Substitutions in a Nanobody Against a Nocardia ADP Ribosyltransferase Domain

An arginine on a short helix stands out in this site, offering a binder a positive charge, a long stem to lie against and a backbone to pair with. It belongs to our target, an ADP ribosyltransferase domain-containing protein from an unclassified Nocardia, of which the sequence here may be a single domain. Every complex we discuss is a model, and every binding outcome is a prediction rather than a measurement.

The target: MVMRDNPHVVDADNEDDAFQTTRLADTALTSQDHSLLTSEESGAIRAYAYNYFEQINAALWDGGERSPLVARYIDLIRSGLAKYPLPEPVRVTREAVAADFDIFDEGSADALVEEEIRHRGFMSTCGLAYPPRSIRHRPAVIVDLIVPTGTPALRLGDLATVKEEREVLLIDARSYFISGVDWG

The starting nanobody: EVQLQASGGGFVQPGGSLRLSCAASGSTITSNVVGWFRQAPGKEREFVSAIKTRSTTKSYYADSVKGRFTISRDNSKNTVYLQMNSLRAEDTATYYCAPMPTDGFASRYRYWGQGTQVTVSS

This is the structural model for those sequences.
């Protein structure tokens, strides 16, 4: 079977209540008070959302030498997000590159079930059930993720470059489990 | 975003071969996955092939090119290649290489470059 554009990465065995009863982050996080951020923290998050995500995340993935500005932005984003530990689990989504998960058919997708994925950078997610899509991700997977209580995460709102994307930014250096795959 | 440039296109007869090159000007390729895409006039841009750049090299192909095209990377030259064999008229297109983002929203990846024209004609 050829990998299709738009497979869902969803817990196929979890047709149950977890994904259906967990609130979408865009709704669940409307009360987050951005005034807790300093102006420097807000500025770093805006810069990340606009165009620094690539430099920042490359530094987090690759290690190595960081410019003073990239190092400063990483510290500020971590400091800002630390002010927003999730009060409950929330559901987020994102479109990802299937090749990054080594997915090229139904069998390779099924092989991910029960694997732990390490995401070294900050993670841009969508607080809605359907994330933004792009040819750049094709062939794509849709990651449907429950983010646990206590995770530093922020609904960007006015900090986002494209407000319609309903971006929810997660702290860097997280791991998550693939509990199921829905090949469709 | 890292800006990649595709080169190496040209005119070739059906059944012929070309090798395309993809390089970052003045920097390293930082994306975990680099992809080749193509666009024929009047058609949507489509995926051709991808390669992981940071880990054990693994390559991915659209069905229409499997067995004919080979993607590869030369880390010493920081360059990704697309070897195109057994070319057909339907492979005629502008070819682009670009990072396939793993961390940010794809809407912020807008650079494609000029691309490189491949024309397969007798």
């Amino acid at each position: 079977m050829v990998m299709r554009d738009n497979p869902h990465v969803v817990d196929a065995d979890n047709e149950d209540d977890a994904f259906q009863t967990t609130r979408l982050a865009d709704t669940a996080l409307t009360s987050q008070d951005h005034s807790l951020l300093t102006s420097e923290e807000s500025g770093a998050i805006r810069a990340y959302a606009y165009n620094y995500f690539e430099q920042i995340n490359a530094a987090l993935w690759d290690g190595g030498e960081r410019s003073p500005l990239v190092a400063r932005y990483i510290d500020l984003i971590r400091s800002g997000l630390a002010k927003y530990p999730l009060p409950e689990p929330v559901r987020v989504t994102r479109e990802a590159v299937a090749a990054d998960f080594d997915i090229f058919d139904e069998g390779s997708a099924d092989a991910l079930v029960e694997e732990e994925i390490r995401h070294r950078g900050f993670m841009s997610t969508c607080g809605l059930a359907y994330p933004p899509r792009s040819i750049r991700h094709r062939p794509a997977v849709i990651v449907d993720l429950i983010v646990p209580t206590g995770t530093p995460a922020l609904r960007l709102g006015d900090l986002a470059t494209v407000k319609e994307e309903r971006e929810v930014l997660l702290i860097d250096a997280r791991s998550y489990f693939i509990s199921g795959v829905d090949w469709g | 975003e890292v800006q990649l440039q595709a080169s190496g296109g040209g005119f070739v007869q059906p059944g012929g071969s070309l090798r395309l090159s993809c390089a970052a000007s003045g920097s390293t390729i930082t994306s975990n996955v680099v992809g080749w895409f193509r666009q024929a006039p009047g058609k949507e841009r489509e995926f051709v092939s991808a390669i992981k750049t940071r880990s054990t090299t693994k390559s991915y192909y659209a069905d229409s090119v499997k067995g004919r095209f080979t993607i590869s990377r030369d880390n010493s030259k920081n360059t990704v290649y697309l070897q195109m064999n057994s070319l057909r008229a339907e492979d005629t297109a502008t070819y682009y290489c670009a990072p396939m983002p793993t961390d940010g929203f794809a809407s912020r990846y807008r650079y494609w470059g000029q691309g490189t024209q491949v024309t397969v004609s007798s």

Residues are numbered sequentially along each chain, without an antibody numbering scheme. That arginine is the target's R136, and the binder's CDR3 loop and framework gather around it. Each step makes one substitution in the incumbent, the best design so far.

What happens with P101A, which trades a CDR3 proline for alanine?

Result: computed binding goes up, and this design becomes the incumbent. The proline rests on the target's R136 and H137. Alanine still lies against R136 and adds a hydrogen bond between their backbones, while the binder's M100 settles onto target R136 and R138. Proline has no amide hydrogen to donate, so freeing that group plausibly lets the two chains pair more closely.

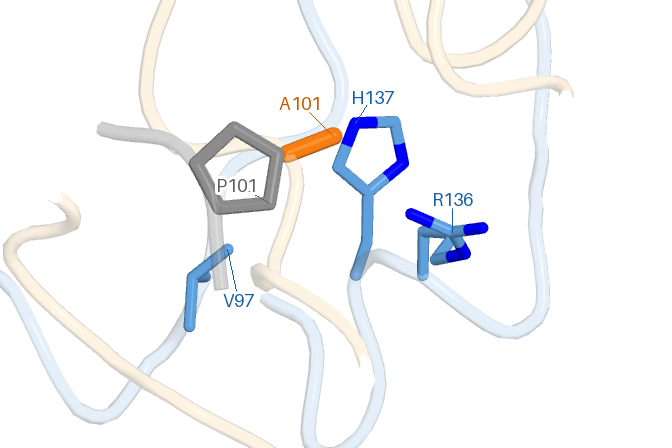
P101A, with the old side chain in gray, the new one in orange and the target's V97, R136 and H137 in blue. Here and below, any dashes link polar atoms that lie close in one sampled model; the text follows the consensus of the predictions, so the two can differ.

How does P99D fare, replacing a nearby CDR3 proline with aspartate?

Result: computed binding goes down, so P99 stays. Both residues make a backbone hydrogen bond to the target's R136, but aspartate also brings a negative charge close to the target's E54. Repulsion between the acids is a likely cost.

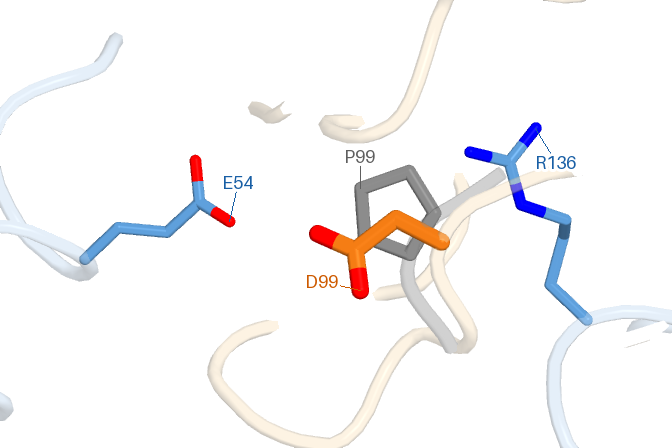
P99D beside target residues E54 and R136.

What about A106T, a modest enlargement further along CDR3?

Result: down goes computed binding, and the alanine is kept. It only grazes the target's S134, R136 and H137, whereas threonine presses against P132, S134 and H137. More contact need not mean a better fit, and the branched side chain may crowd the loop.

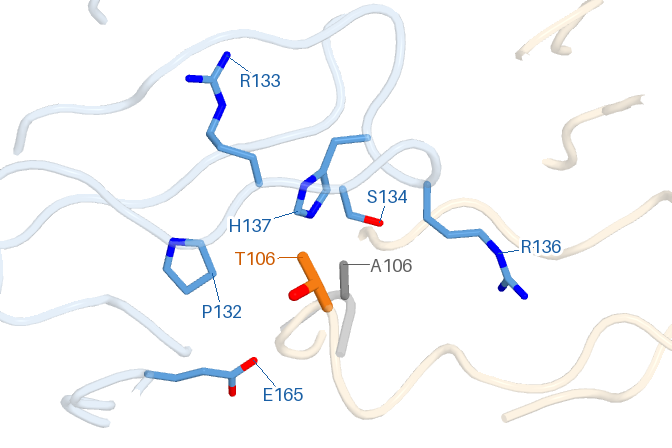
A106T among target residues including P132, S134 and H137.

And A106W, with a much bigger side chain at the same position?

Result: computed binding again goes down against the incumbent. Tryptophan leaves alanine's neighbors for the target's S124, T125, C126, P132 and E165. The binder's F105 covers that surface in the starting design, so the two rings may compete for it.

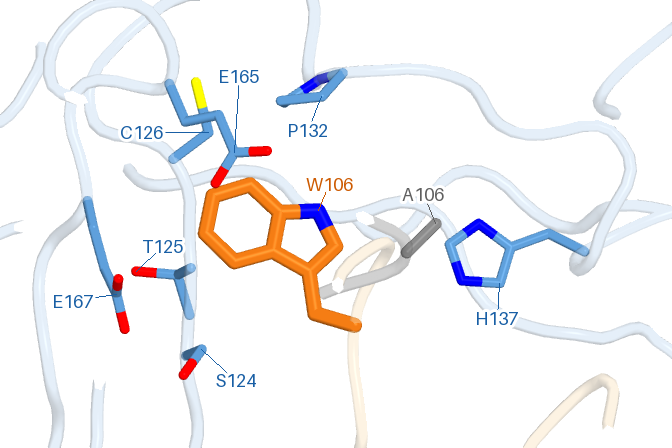
A106W near target S124, T125, C126, P132 and E165, with the old binder laid onto the new pose.

What does A98E do, placing glutamate at the base of CDR3?

Result: computed binding goes down sharply, and the substitution is dropped. Alanine simply sits against the target's R136. Glutamate keeps that contact and forms a salt bridge with it, while the binder's M100 loses touch with target R138. Perhaps accommodating a longer, charged side chain here costs more than the salt bridge returns.

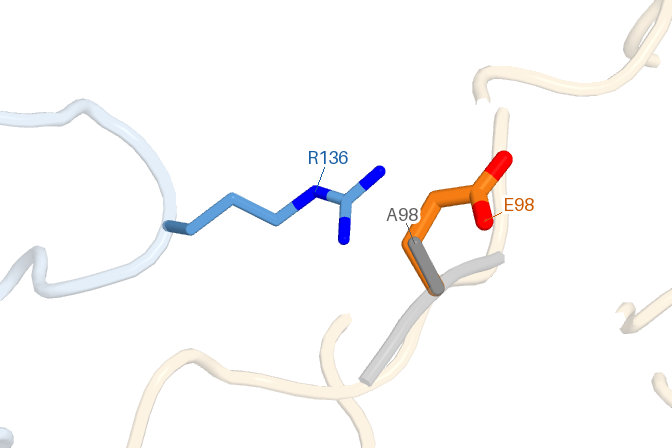
A98E next to the target's R136.

Turning to CDR2, what follows from K58P?

Result: computed binding goes up, giving a new incumbent that carries P101A and K58P. Lysine and proline both lie against the target's F104, and the binder's R54 actually loses a salt bridge to target D62. The contacts do not explain the gain, though a nonpolar residue may suit this aromatic neighbor better.

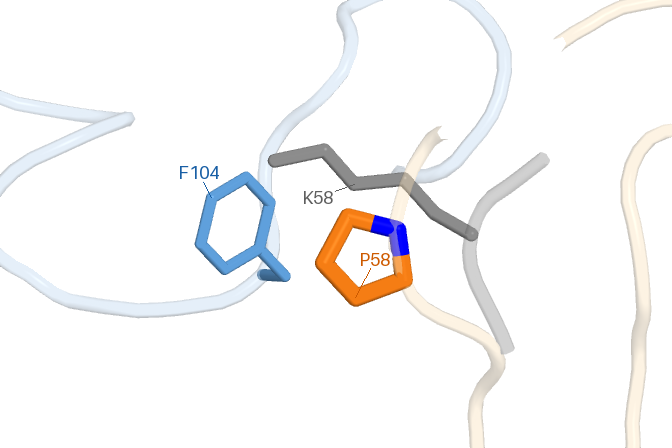
K58P beside the target's F104, with the old binder laid onto the new pose.

What comes of Y111F, which removes a hydroxyl at the end of CDR3?

Result: computed binding is about level, and the incumbent keeps its tyrosine. Either residue makes a backbone hydrogen bond to the target's R136. That bond does not involve the hydroxyl, which may be why the group seems dispensable.

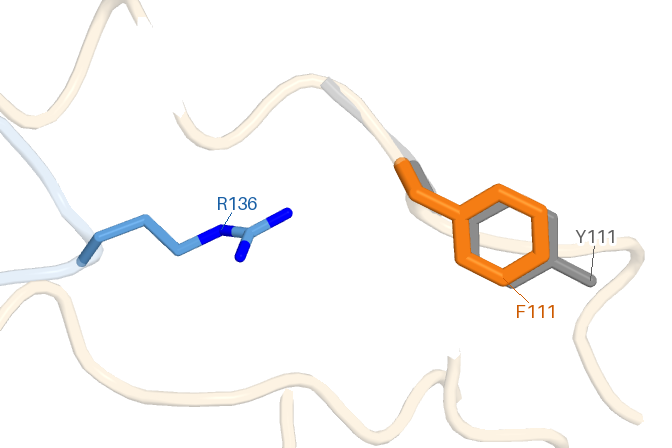
Y111F near the target's R136.

How does A101L compare, putting leucine where alanine now sits?

Result: computed binding goes down, and A101 remains. Leucine preserves the backbone pairing with the target's R136 and leans on H137, but the backbone hydrogen bond to H137 disappears. The binder's R108 also loses its salt bridge with target E165. The extra bulk seems to shift other parts of the loop.

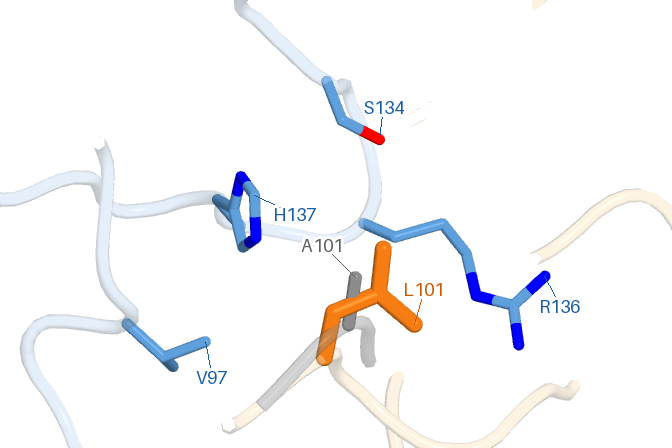
A101L with target residues V97, S134, R136 and H137.

What if R108W exchanges a CDR3 arginine for an aromatic ring?

Result: this step sends computed binding down and is set aside. Arginine forms salt bridges with the target's E165 and E167 and a hydrogen bond to the backbone of A49. Tryptophan spreads over Y48, A49, F53, S124 and E167 and hydrogen bonds to E165, but it carries no charge. This acidic patch appears to value a positive partner above a broad surface.

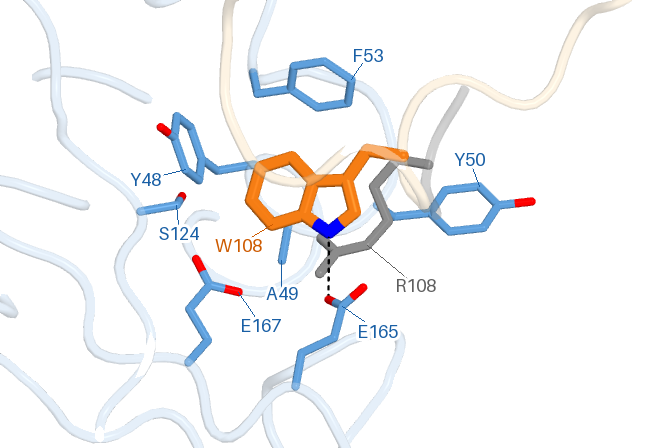
R108W among target residues including A49, F53, E165 and E167.

What is the effect of R110D, a charge reversal in CDR3?

Result: computed binding goes down, leaving the incumbent in place. Arginine only brushes the target's R136, and aspartate makes no lasting contact. Elsewhere, the binder's E1 loses its salt bridge with R136, and its D103 comes away from target F53. Any role for R110 is therefore probably indirect.

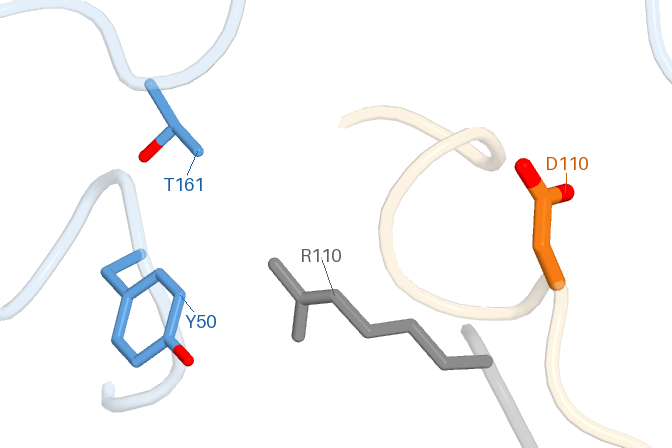
R110D with the target's Y50 and T161.

And if the same position takes tryptophan, in R110W?

Result: computed binding goes a long way down, so R110 is retained. The ring lies against the target's R136, which arginine hardly reaches. The same E1 and D103 contacts vanish as with aspartate. In addition, binder E1 ends up near the like-charged target E54, and binder D103 loses a hydrogen bond to target N57. Both replacements suggest that R110 helps keep surrounding residues in position.

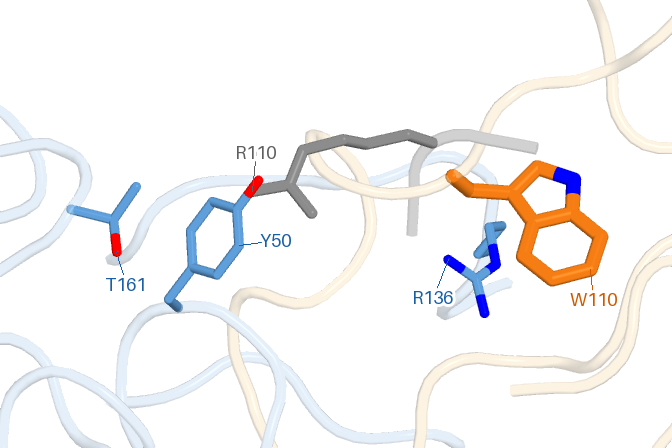
R110W with the target's Y50, R136 and T161.

Back in CDR2, what does P58L bring?

Result: computed binding hardly moves, and proline stays. Leucine keeps proline's contact with the target's F104 and also reaches D102. Since a flexible nonpolar residue does about as well, the earlier gain probably owes more to replacing lysine than to proline's rigidity.

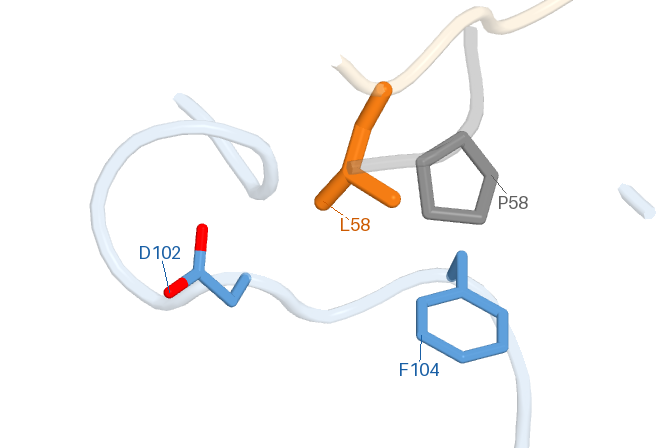
P58L beside target residues D102 and F104.

Where does A106F lead, with phenylalanine replacing the CDR3 alanine?

Result: computed binding goes down, and the incumbent is unchanged. In place of alanine's light touch, the ring lies along the target's P132, R133 and S134, while the binder's F105 loses its contact with P132. Threonine, tryptophan and phenylalanine all add contacts here and all do worse, which suggests the position is best left small.

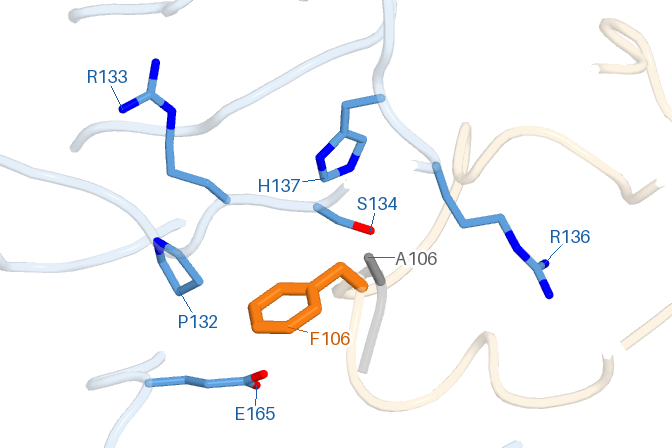
A106F among target residues including P132, R133 and S134.

What happens when T102S removes a methyl group from CDR3?

Result: computed binding goes up, and T102S joins the incumbent. Threonine rests against the target's V97 and D100, whereas serine hydrogen bonds to D100. The binder's N32 also gains a hydrogen bond to D100, and its V33 meets target V97. Losing the methyl may let the hydroxyl turn toward the acid and make room for CDR1.

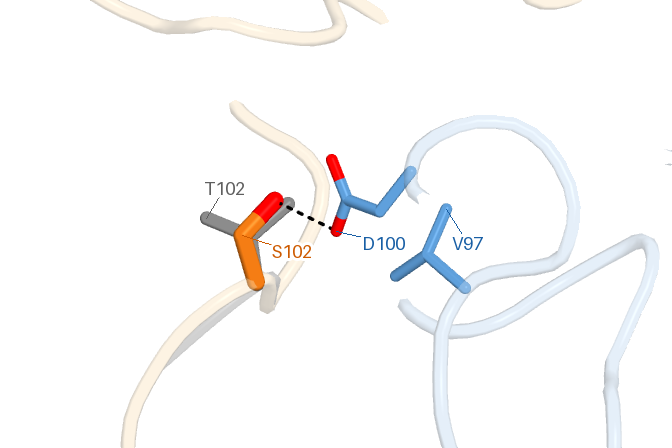
T102S next to the target's V97 and D100.

And what of A101G, which removes that side chain altogether?

Result: computed binding goes down, so alanine stays. Alanine touches the target's R136 and H137 and makes backbone hydrogen bonds to both, while glycine barely reaches them. The binder's N32 lets go of target D100, and its V33 and M100 leave target V97. Glycine has an amide hydrogen too, so that alone is not enough; alanine's methyl and lesser flexibility probably hold the loop in place.

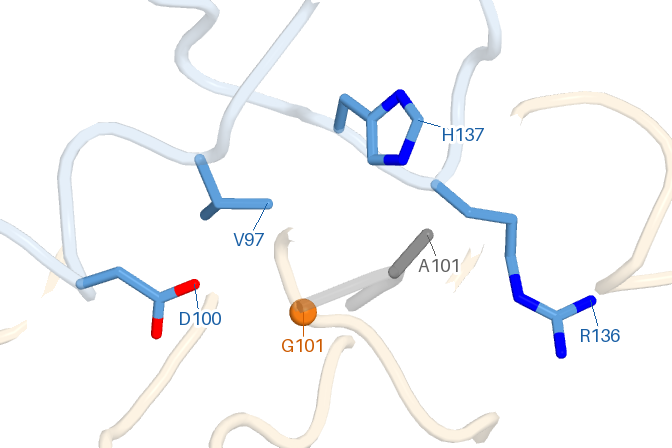
A101G with target residues V97, D100, R136 and H137.

The best design overall carries K58P, P101A and T102S. Its computed binding is far above that of the starting nanobody, and its interface is modeled with confidence.

Its sequence: EVQLQASGGGFVQPGGSLRLSCAASGSTITSNVVGWFRQAPGKEREFVSAIKTRSTTPSYYADSVKGRFTISRDNSKNTVYLQMNSLRAEDTATYYCAPMASDGFASRYRYWGQGTQVTVSS

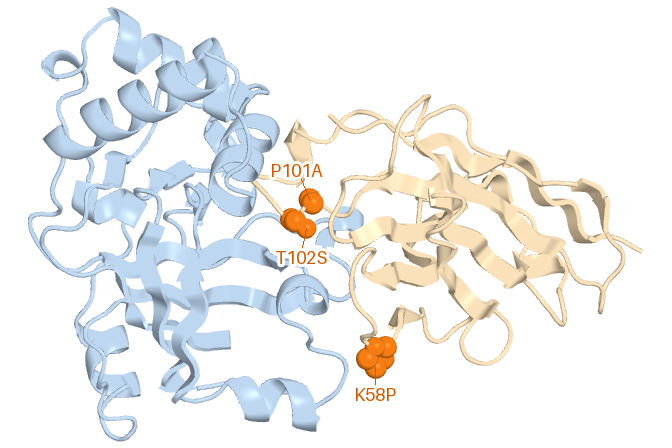
The final complex, with the target in pale blue, the binder in pale orange and the side chains that differ from the start as orange spheres.

So what does this target want from a binder? The predictions favor backbone hydrogen bonds to its R136 from binder positions 99, 101 and 111, with alanine at 101 doing better than proline, leucine or glycine. They favor serine at 102 facing the target's D100, arginine at 108 facing the acidic E165 and E167, and proline or leucine at 58 against the target's F104. The binder's F37, F47, Y60, M100, F105, Y109 and W112 supply much of the modeled packing, though no step tests them.

The predictions also favor keeping alanine at binder positions 98 and 106 and arginine at 110. Avoid acids at 98 and 99, even with the target's arginine close by, and avoid bulk at 101, 106 and 110, where added contact comes with lower computed binding.